# Designing a minibinder against a Rhodanobacter attachment protein

The target is a Rhodanobacter protein annotated as required for attachment to host cells, possibly a single domain of it.

Target sequence: MKKIPTGAWVVVADGSGARLLRNVGKGLNVSLEQMKLVEPKDLASEGPAGRQPPERSTAETDAATFAKQLARRLNAAALKNEFSHLVLAADPQALGQMRPLLHEETARRMVEELNKSLFRAPLEEIERALKASW

The binder has 69 residues and begins as: SLRARVQAAINSFLDRLEASGENVSSLETERRFWRWAREQFPDHSDDQVGDAHLAALKRFQRREAEAAQ

Computed backbone of the complex, before any changes:
Amino acid sequence: MKKIPTGAWVVVADGSGARLLRNVGKGLNVSLEQMKLVEPKDLASEGPAGRQPPERSTAETDAATFAKQLARRLNAAALKNEFSHLVLAADPQALGQMRPLLHEETARRMVEELNKSLFRAPLEEIERALKASW
Amino acid sequence: SLRARVQAAINSFLDRLEASGENVSSLETERRFWRWAREQFPDHSDDQVGDAHLAALKRFQRREAEAAQ
Repeated sequence: MKKIPTGAWVVVADGSGARLLRNVGKGLNVSLEQMKLVEPKDLASEGPAGRQPPERSTAETDAATFAKQLARRLNAAALKNEFSHLVLAADPQALGQMRPLLHEETARRMVEELNKSLFRAPLEEIERALKASW
Repeated sequence: SLRARVQAAINSFLDRLEASGENVSSLETERRFWRWAREQFPDHSDDQVGDAHLAALKRFQRREAEAAQ
């Protein structure tokens, strides 16, 4: 039986976006509050110069770019001590892109990793998935 | 269009909750949204409703960020 610490960041992502949530519940109670809804344009600040498309690619390649940029954003947050515990829920492709890029400080803070796409899911389904992994 | 009507209805629902002092990003408010949405859009999938819901939350997030400046 694992519990999600109070204050833990819960990131629910796929290749099209991420919900950055925080657990404000105590003990075994999971109560999530959204801190930020992250979309691809929020992470593209260091993308192609101007509006020139780079190697314009399929939706899969765009999803991989988002996943990598999200991993780098989480690394930056970990290095700034913005979270002490992380739960990451993402589909297999996003996790595969993110995992090699996760800084050791990010990985060390990861309490749980769920191989499931929940980005568009109702909040009750997200909670159910978190509870089921315990 | 039908999609635009669904989006407009969802935007309006969240706007009304915000106007009443609710935190539209809270779990409690989101549970109320999903209960309402399933009743209002029984022929739409959770993914379709979820996309429109996320778009509405992005709209709120942008307004809040602009108001803070």

The target's site combines strand residues, including R19, L32, Q34 and L37, with the loop residues S31, E39, F119, R120 and P122 and an acidic helical stretch from L123 to E127. The binder's helix 2 faces that stretch, while its helix 3 runs from the target's R120 toward L37 and E39.

All structures and changes in binding described here come from computation, with no measurement to confirm them. Each variant carries replacements in the binder and is compared with the incumbent, the best design so far.

## Helix 3 and the loop before helix 2

D47H, in helix 3, is predicted to destabilize the complex greatly. The original aspartate only grazes the target's R120, and the model cannot place the variant reliably. Losing a negative charge near that arginine may matter, but so faint a contact explains little.

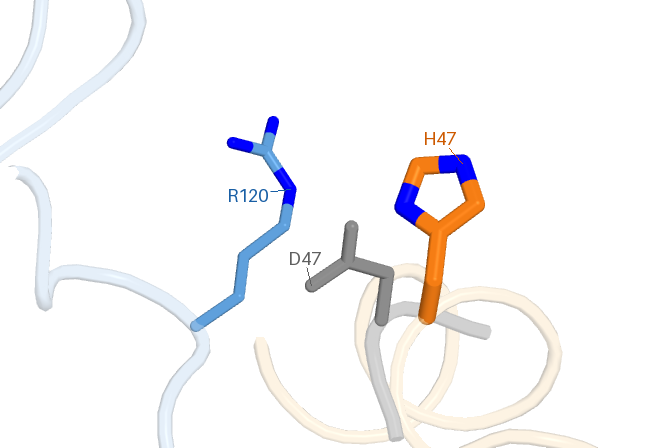
D47H laid onto the incumbent's pose near the target's R120, with the old side chain gray, the new one orange and target residues blue. Each close-up shows one of several predicted models, with close polar atoms joined by dashes; some don't hold up in repeat predictions, and the text doesn't count them.

S26F+L57M is less likely to bind, by the model. The binder's S26, in the loop, has no lasting contact, and its L57, in helix 3, brushes the target's Q34 and L37. With no dependable pose for the variant, neither the added aromatic bulk nor the more flexible methionine can be singled out.

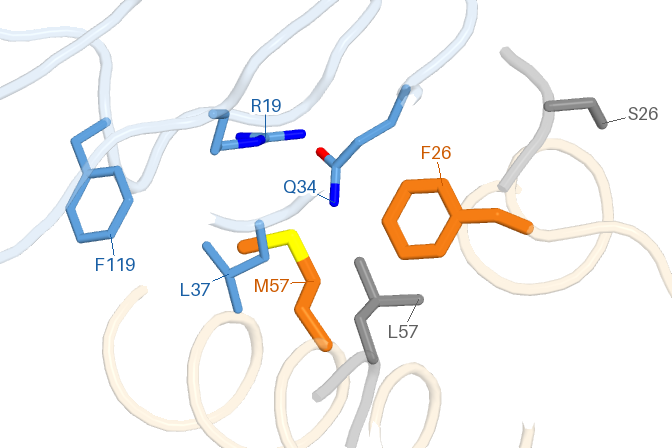
S26F+L57M, with the target's R19, Q34, L37 and F119.

With S25H+L54A, predicted binding is sharply reduced. The loop serine merely skims the target's Q34, whereas the helix 3 leucine nestles among the target's R19, L37, F119 and R120. Alanine would leave much of that space empty, a plausible cause, although the pose is uncertain and the histidine may contribute.

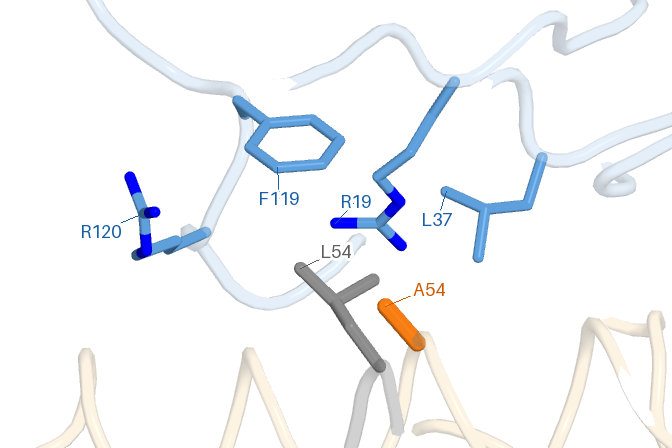
L54A beside the target's R19, L37, F119 and R120.

## Contacts along both helices

N23H+L27V comes out behind in the prediction. The binder's N23, in the loop, has no regular partner, but its L27, in helix 2, rests against the target's S31, L32 and L123. Valine is shorter and less suited to helices, which could account for the result, but no reliable pose emerges and the replacements are not separated.

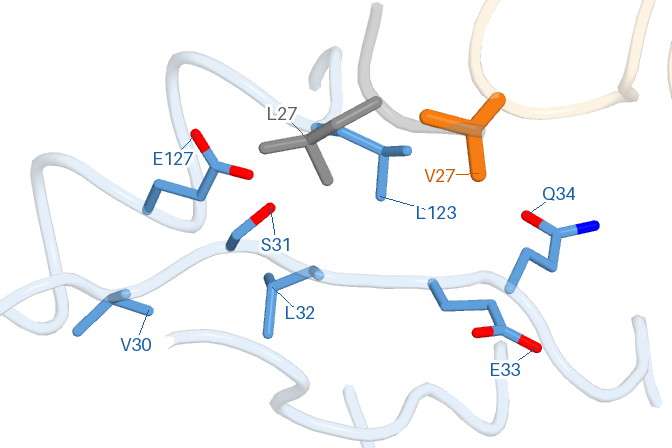
L27V, with target residues including S31, L32, L123 and E127.

The calculation strongly disfavors E30P+G50S. The helix 2 glutamate forms a salt bridge with the target's R19 and lies against L123, while the helix 3 glycine sits at the edge of the target's R120. Proline removes the charge and can distort a helix, and serine adds a side chain where there was none. Either could be why the variant finds no convincing placement.

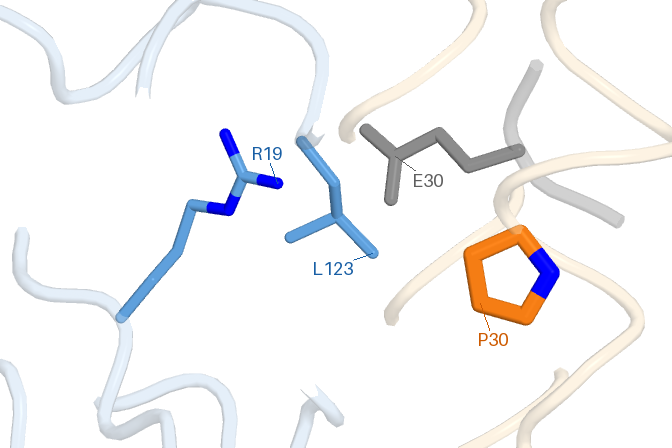
E30P near the target's R19 and L123.

L54F+K58R, both in helix 3, is much less likely to bind, by the model. The leucine occupies the patch around the target's F119, and the lysine lies along the target's L37 and pairs with E39. Each replacement keeps the chemical class but enlarges the side chain. Crowding is conceivable, though the unresolved pose cannot show it.

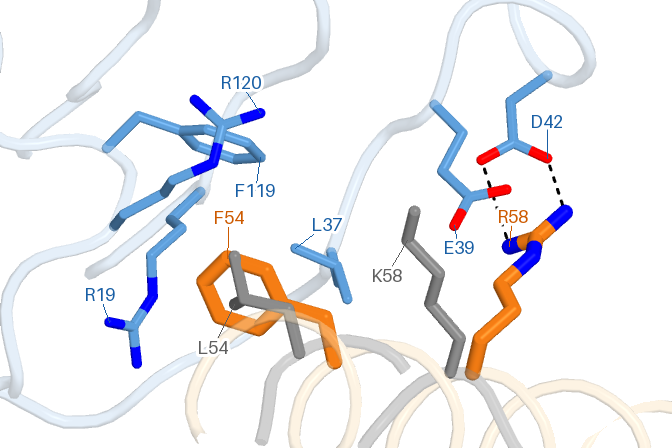
L54F+K58R, with the target's R19, L37, E39, D42, F119 and R120.

R31K+R38S, both in helix 2, falls far behind in the prediction. The binder's R31 makes a salt bridge with the target's E127, and its R38 lightly contacts the target's P122 and E124. Shortening one basic side chain and removing the other may weaken attraction to this acidic stretch, but there is no trustworthy pose to check.

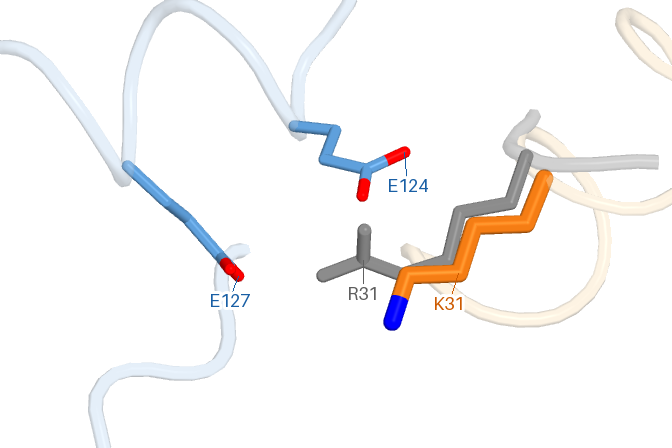
R31K beside the target's E124 and E127.

L27R, in helix 2, is predicted to stabilize the complex substantially. Like leucine, arginine lies against the target's S31 and L32. It gives up the contact with L123 but adds a hydrogen bond to S31 and a salt bridge with E127. Meanwhile the binder's R31 loses its own bridge to E127, and its D51 packs less against the target's R120. The gain probably comes from pairing a long aliphatic stem with a charged, hydrogen-bonding tip. L27R is carried forward in the new incumbent.

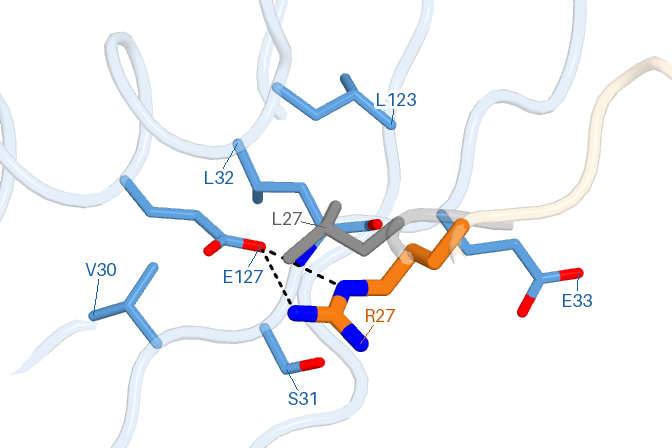
L27R, with target residues including S31, L32, L123 and E127.

## Around the target's acidic helix and strands

D46R, in helix 3, is strongly disfavored by the calculation. The aspartate sits close to a like charge, the target's E125, so reversing it looks attractive, yet the variant cannot be docked with confidence. The contacts do not explain this. The aspartate may instead help the binder hold its own shape.

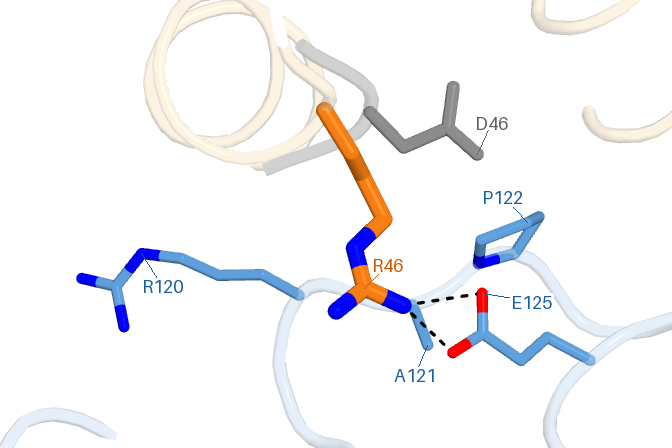
D46R near the target's R120, A121, P122 and E125.

For D46P+L57P, predicted binding is greatly reduced. The pair removes the charge near the target's E125 and the leucine that rests on the target's L37, and yields no credible pose. Proline lacks a backbone amide hydrogen, so placing it twice in helix 3 could damage the helix itself.

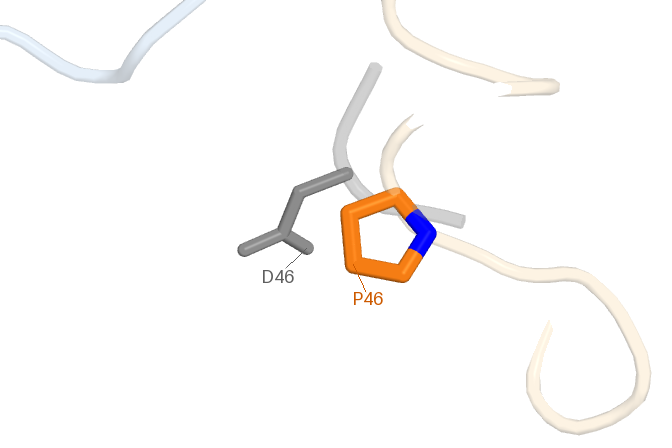
D46P laid onto the incumbent's pose, with no target residue close enough to be drawn.

R31K alone leaves predicted binding essentially unchanged. In this incumbent the binder's R31 bridges to the target's E124; lysine keeps that bridge and also leans against the glutamate. Either positive side chain seems adequate in this setting, and the incumbent stays.

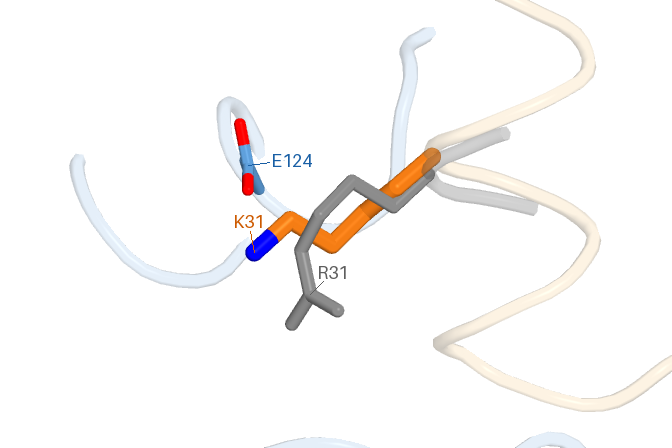
R31K beside the target's E124.

R31K+L57W comes out ahead in the prediction. Where leucine meets the target's L37, tryptophan spreads across R19, Q34, K36 and L37, while the lysine retains only a faint contact with E124. The binder's S25 backbone and E30 gain hydrogen bonds to the target's Q34, and its R27 now touches the target's L123. Since R31K alone is neutral, the broad ring probably supplies the gain, at least in lysine's company. Both replacements join the incumbent.

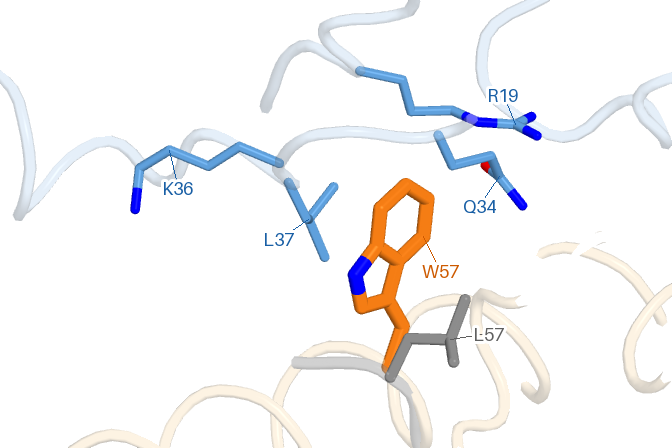
L57W, with the target's R19, Q34, K36 and L37.

## Helix 2 and the tryptophan across from it

E30D is predicted to destabilize the complex severely. The glutamate reaches the target's R19, Q34 and P122, and also lies against L123 and hydrogen-bonds to its backbone. Aspartate, one carbon shorter, keeps only the L123 interactions. The binder's S25 loses its bond to the target's Q34, although its S26 gains one, and its D47 and D51 stop packing against the target's R120. The arrangement containing W57 may depend on glutamate's reach.

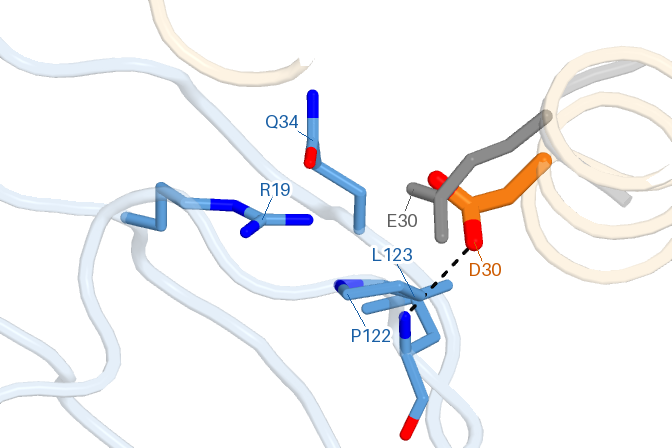
E30D, with the target's R19, Q34, P122 and L123.

E30D+K31R is also far less likely to bind, by the model. It shortens the same well-connected glutamate and restores arginine where lysine grazes the target's E124. No firm pose results, so arginine evidently does not rescue the aspartate here.

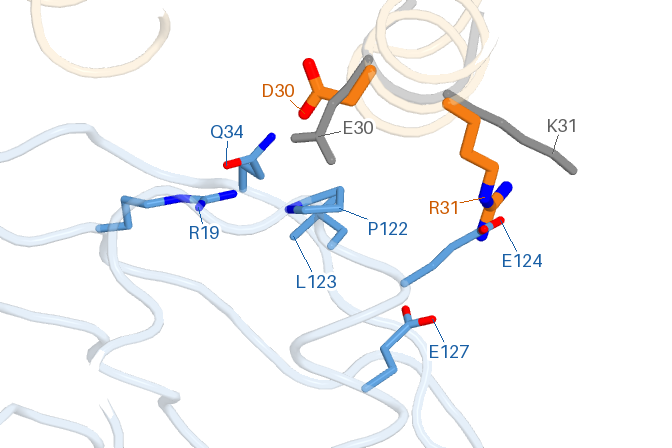
E30D+K31R laid onto the incumbent's pose, with the target's R19, Q34, P122, L123, E124 and E127.

K31R by itself drops far behind in the prediction, again without a reliable pose. The lysine's marginal contact with the target's E124 does not account for this. The two side chains are interchangeable when the binder has L57 but not when it has W57, which suggests that the positions are coupled.

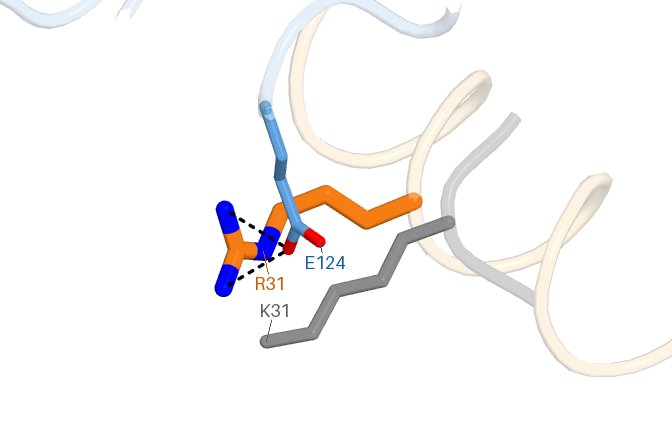
K31R next to the target's E124.

With E30D+W57L, predicted binding is improved. Aspartate again keeps only its packing and backbone hydrogen bond with the target's L123, and leucine trades tryptophan's broad footprint for light contact with the target's Q34 and L37. The binder's S25 loses its bond to Q34, and its R27 leaves L123. These thinner contacts do not explain the gain.

The comparisons are more informative: this variant differs from the earlier, neutral R31K variant only by E30D. Aspartate therefore appears helpful with L57, though costly with W57. The new incumbent carries L27R, E30D and R31K, with its original L57 restored.

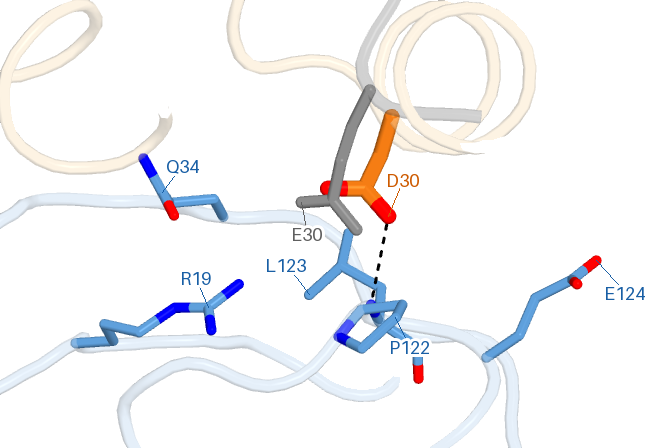
E30D from E30D+W57L, with the target's R19, Q34, P122, L123 and E124.

## The target's R120 loop and E127

G50Y, in helix 3, is heavily disfavored by the calculation. Tyrosine lies against the target's R120, which glycine scarcely reaches. The binder's R27 also gains packing with the target's E127, and its D46 is no longer close to the target's E125. These apparently welcome changes leave the loss unexplained. Together with the earlier serine variant, the result hints that helix 3 sits best with no side chain here.

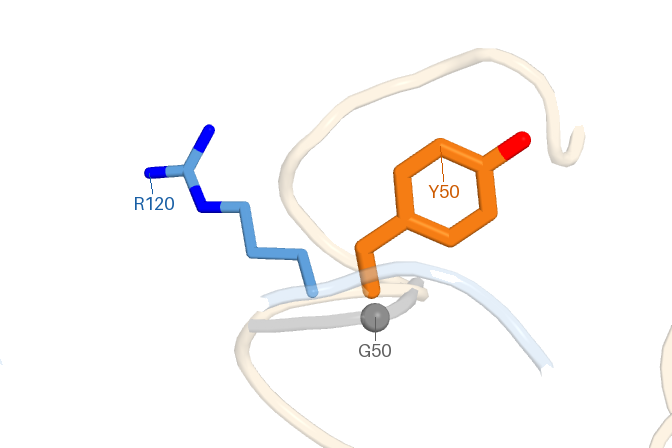
G50Y beside the target's R120.

R27D makes the binder much less likely to bind, by the model, and leaves its pose undetermined. Arginine hydrogen-bonds to the target's S31 and pairs with E127. Aspartate is much shorter and would bring negative charge toward that glutamate, so lost reach and repulsion are both plausible causes.

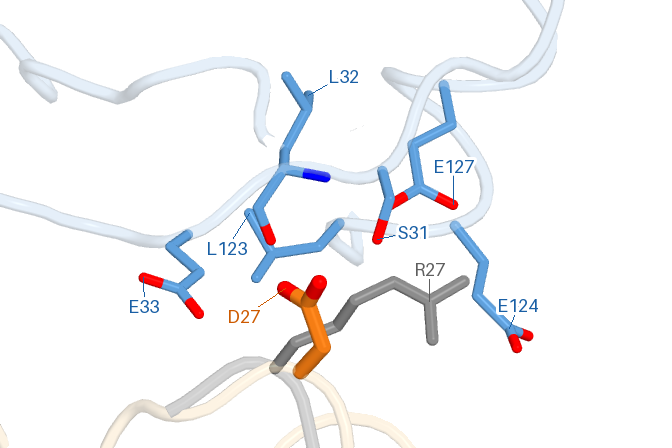
R27D laid onto the incumbent's pose, with target residues including S31, L123, E124 and E127.

L54F comes out about level in the prediction. Leucine contacts the target's R19, F119 and R120; phenylalanine keeps R19 and F119 and exchanges R120 for L37. The binder's L57 settles against L37, and its K58 gains salt bridges with the target's E39 and D42, without net benefit. The ring is thus tolerated here, so the earlier L54F+K58R loss may reflect K58R, the combination or the different background. The incumbent keeps its leucine.

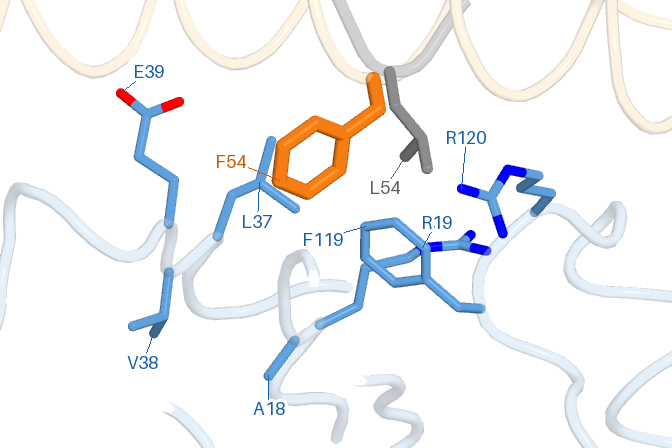
L54F, with target residues including R19, L37, E39, F119 and R120.

## What this target wants from a binder

The best design overall carries L27R+E30D+R31K. It has a confidently modelled interface and is predicted to bind far better than the starting design.

Its sequence is: SLRARVQAAINSFLDRLEASGENVSSRETDKRFWRWAREQFPDHSDDQVGDAHLAALKRFQRREAEAAQ

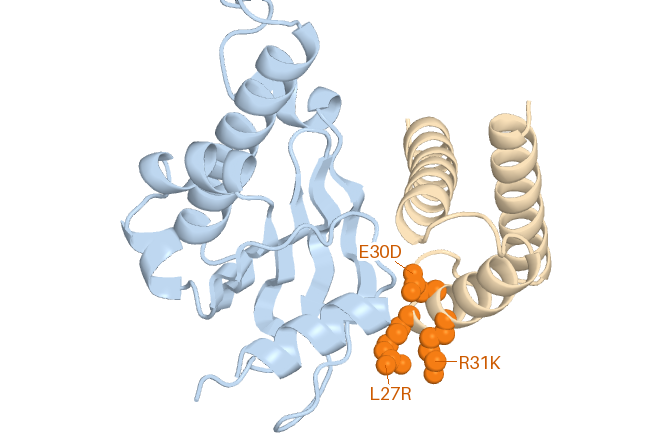
The whole final complex, with the target pale blue, the binder pale orange and the side chains that differ from the start as orange spheres.

On helix 2, the predictions most clearly favor a long, positive side chain at binder position 27, where arginine reaches the target's S31 and E127. Position 30 suits an acidic residue that hydrogen-bonds to the backbone of the target's L123, and position 31 a basic one near the target's E124. These must be chosen together with position 57: D30 and K31 with L57 is the most favored combination, whereas W57 fares well only with both E30 and K31.

On helix 3, the predictions favor a sizeable hydrophobic side chain at position 54, leucine or phenylalanine, against the target's R19 and F119. They also favor keeping the binder's D46, D47 and G50, although the contacts give little reason. Other modelled contacts are retained but never tested individually: the binder's W34 with the target's P122, D51 with R120, K58 with L37 and E39, Q61 with the L37 backbone, and R62 with E39.

The predictions argue against negative charge at binder position 27, bulk at position 50 and, less directly, alanine at position 54 or prolines in the helices. They also warn against trusting an extra contact, or a seemingly better charge match, without checking the whole complex.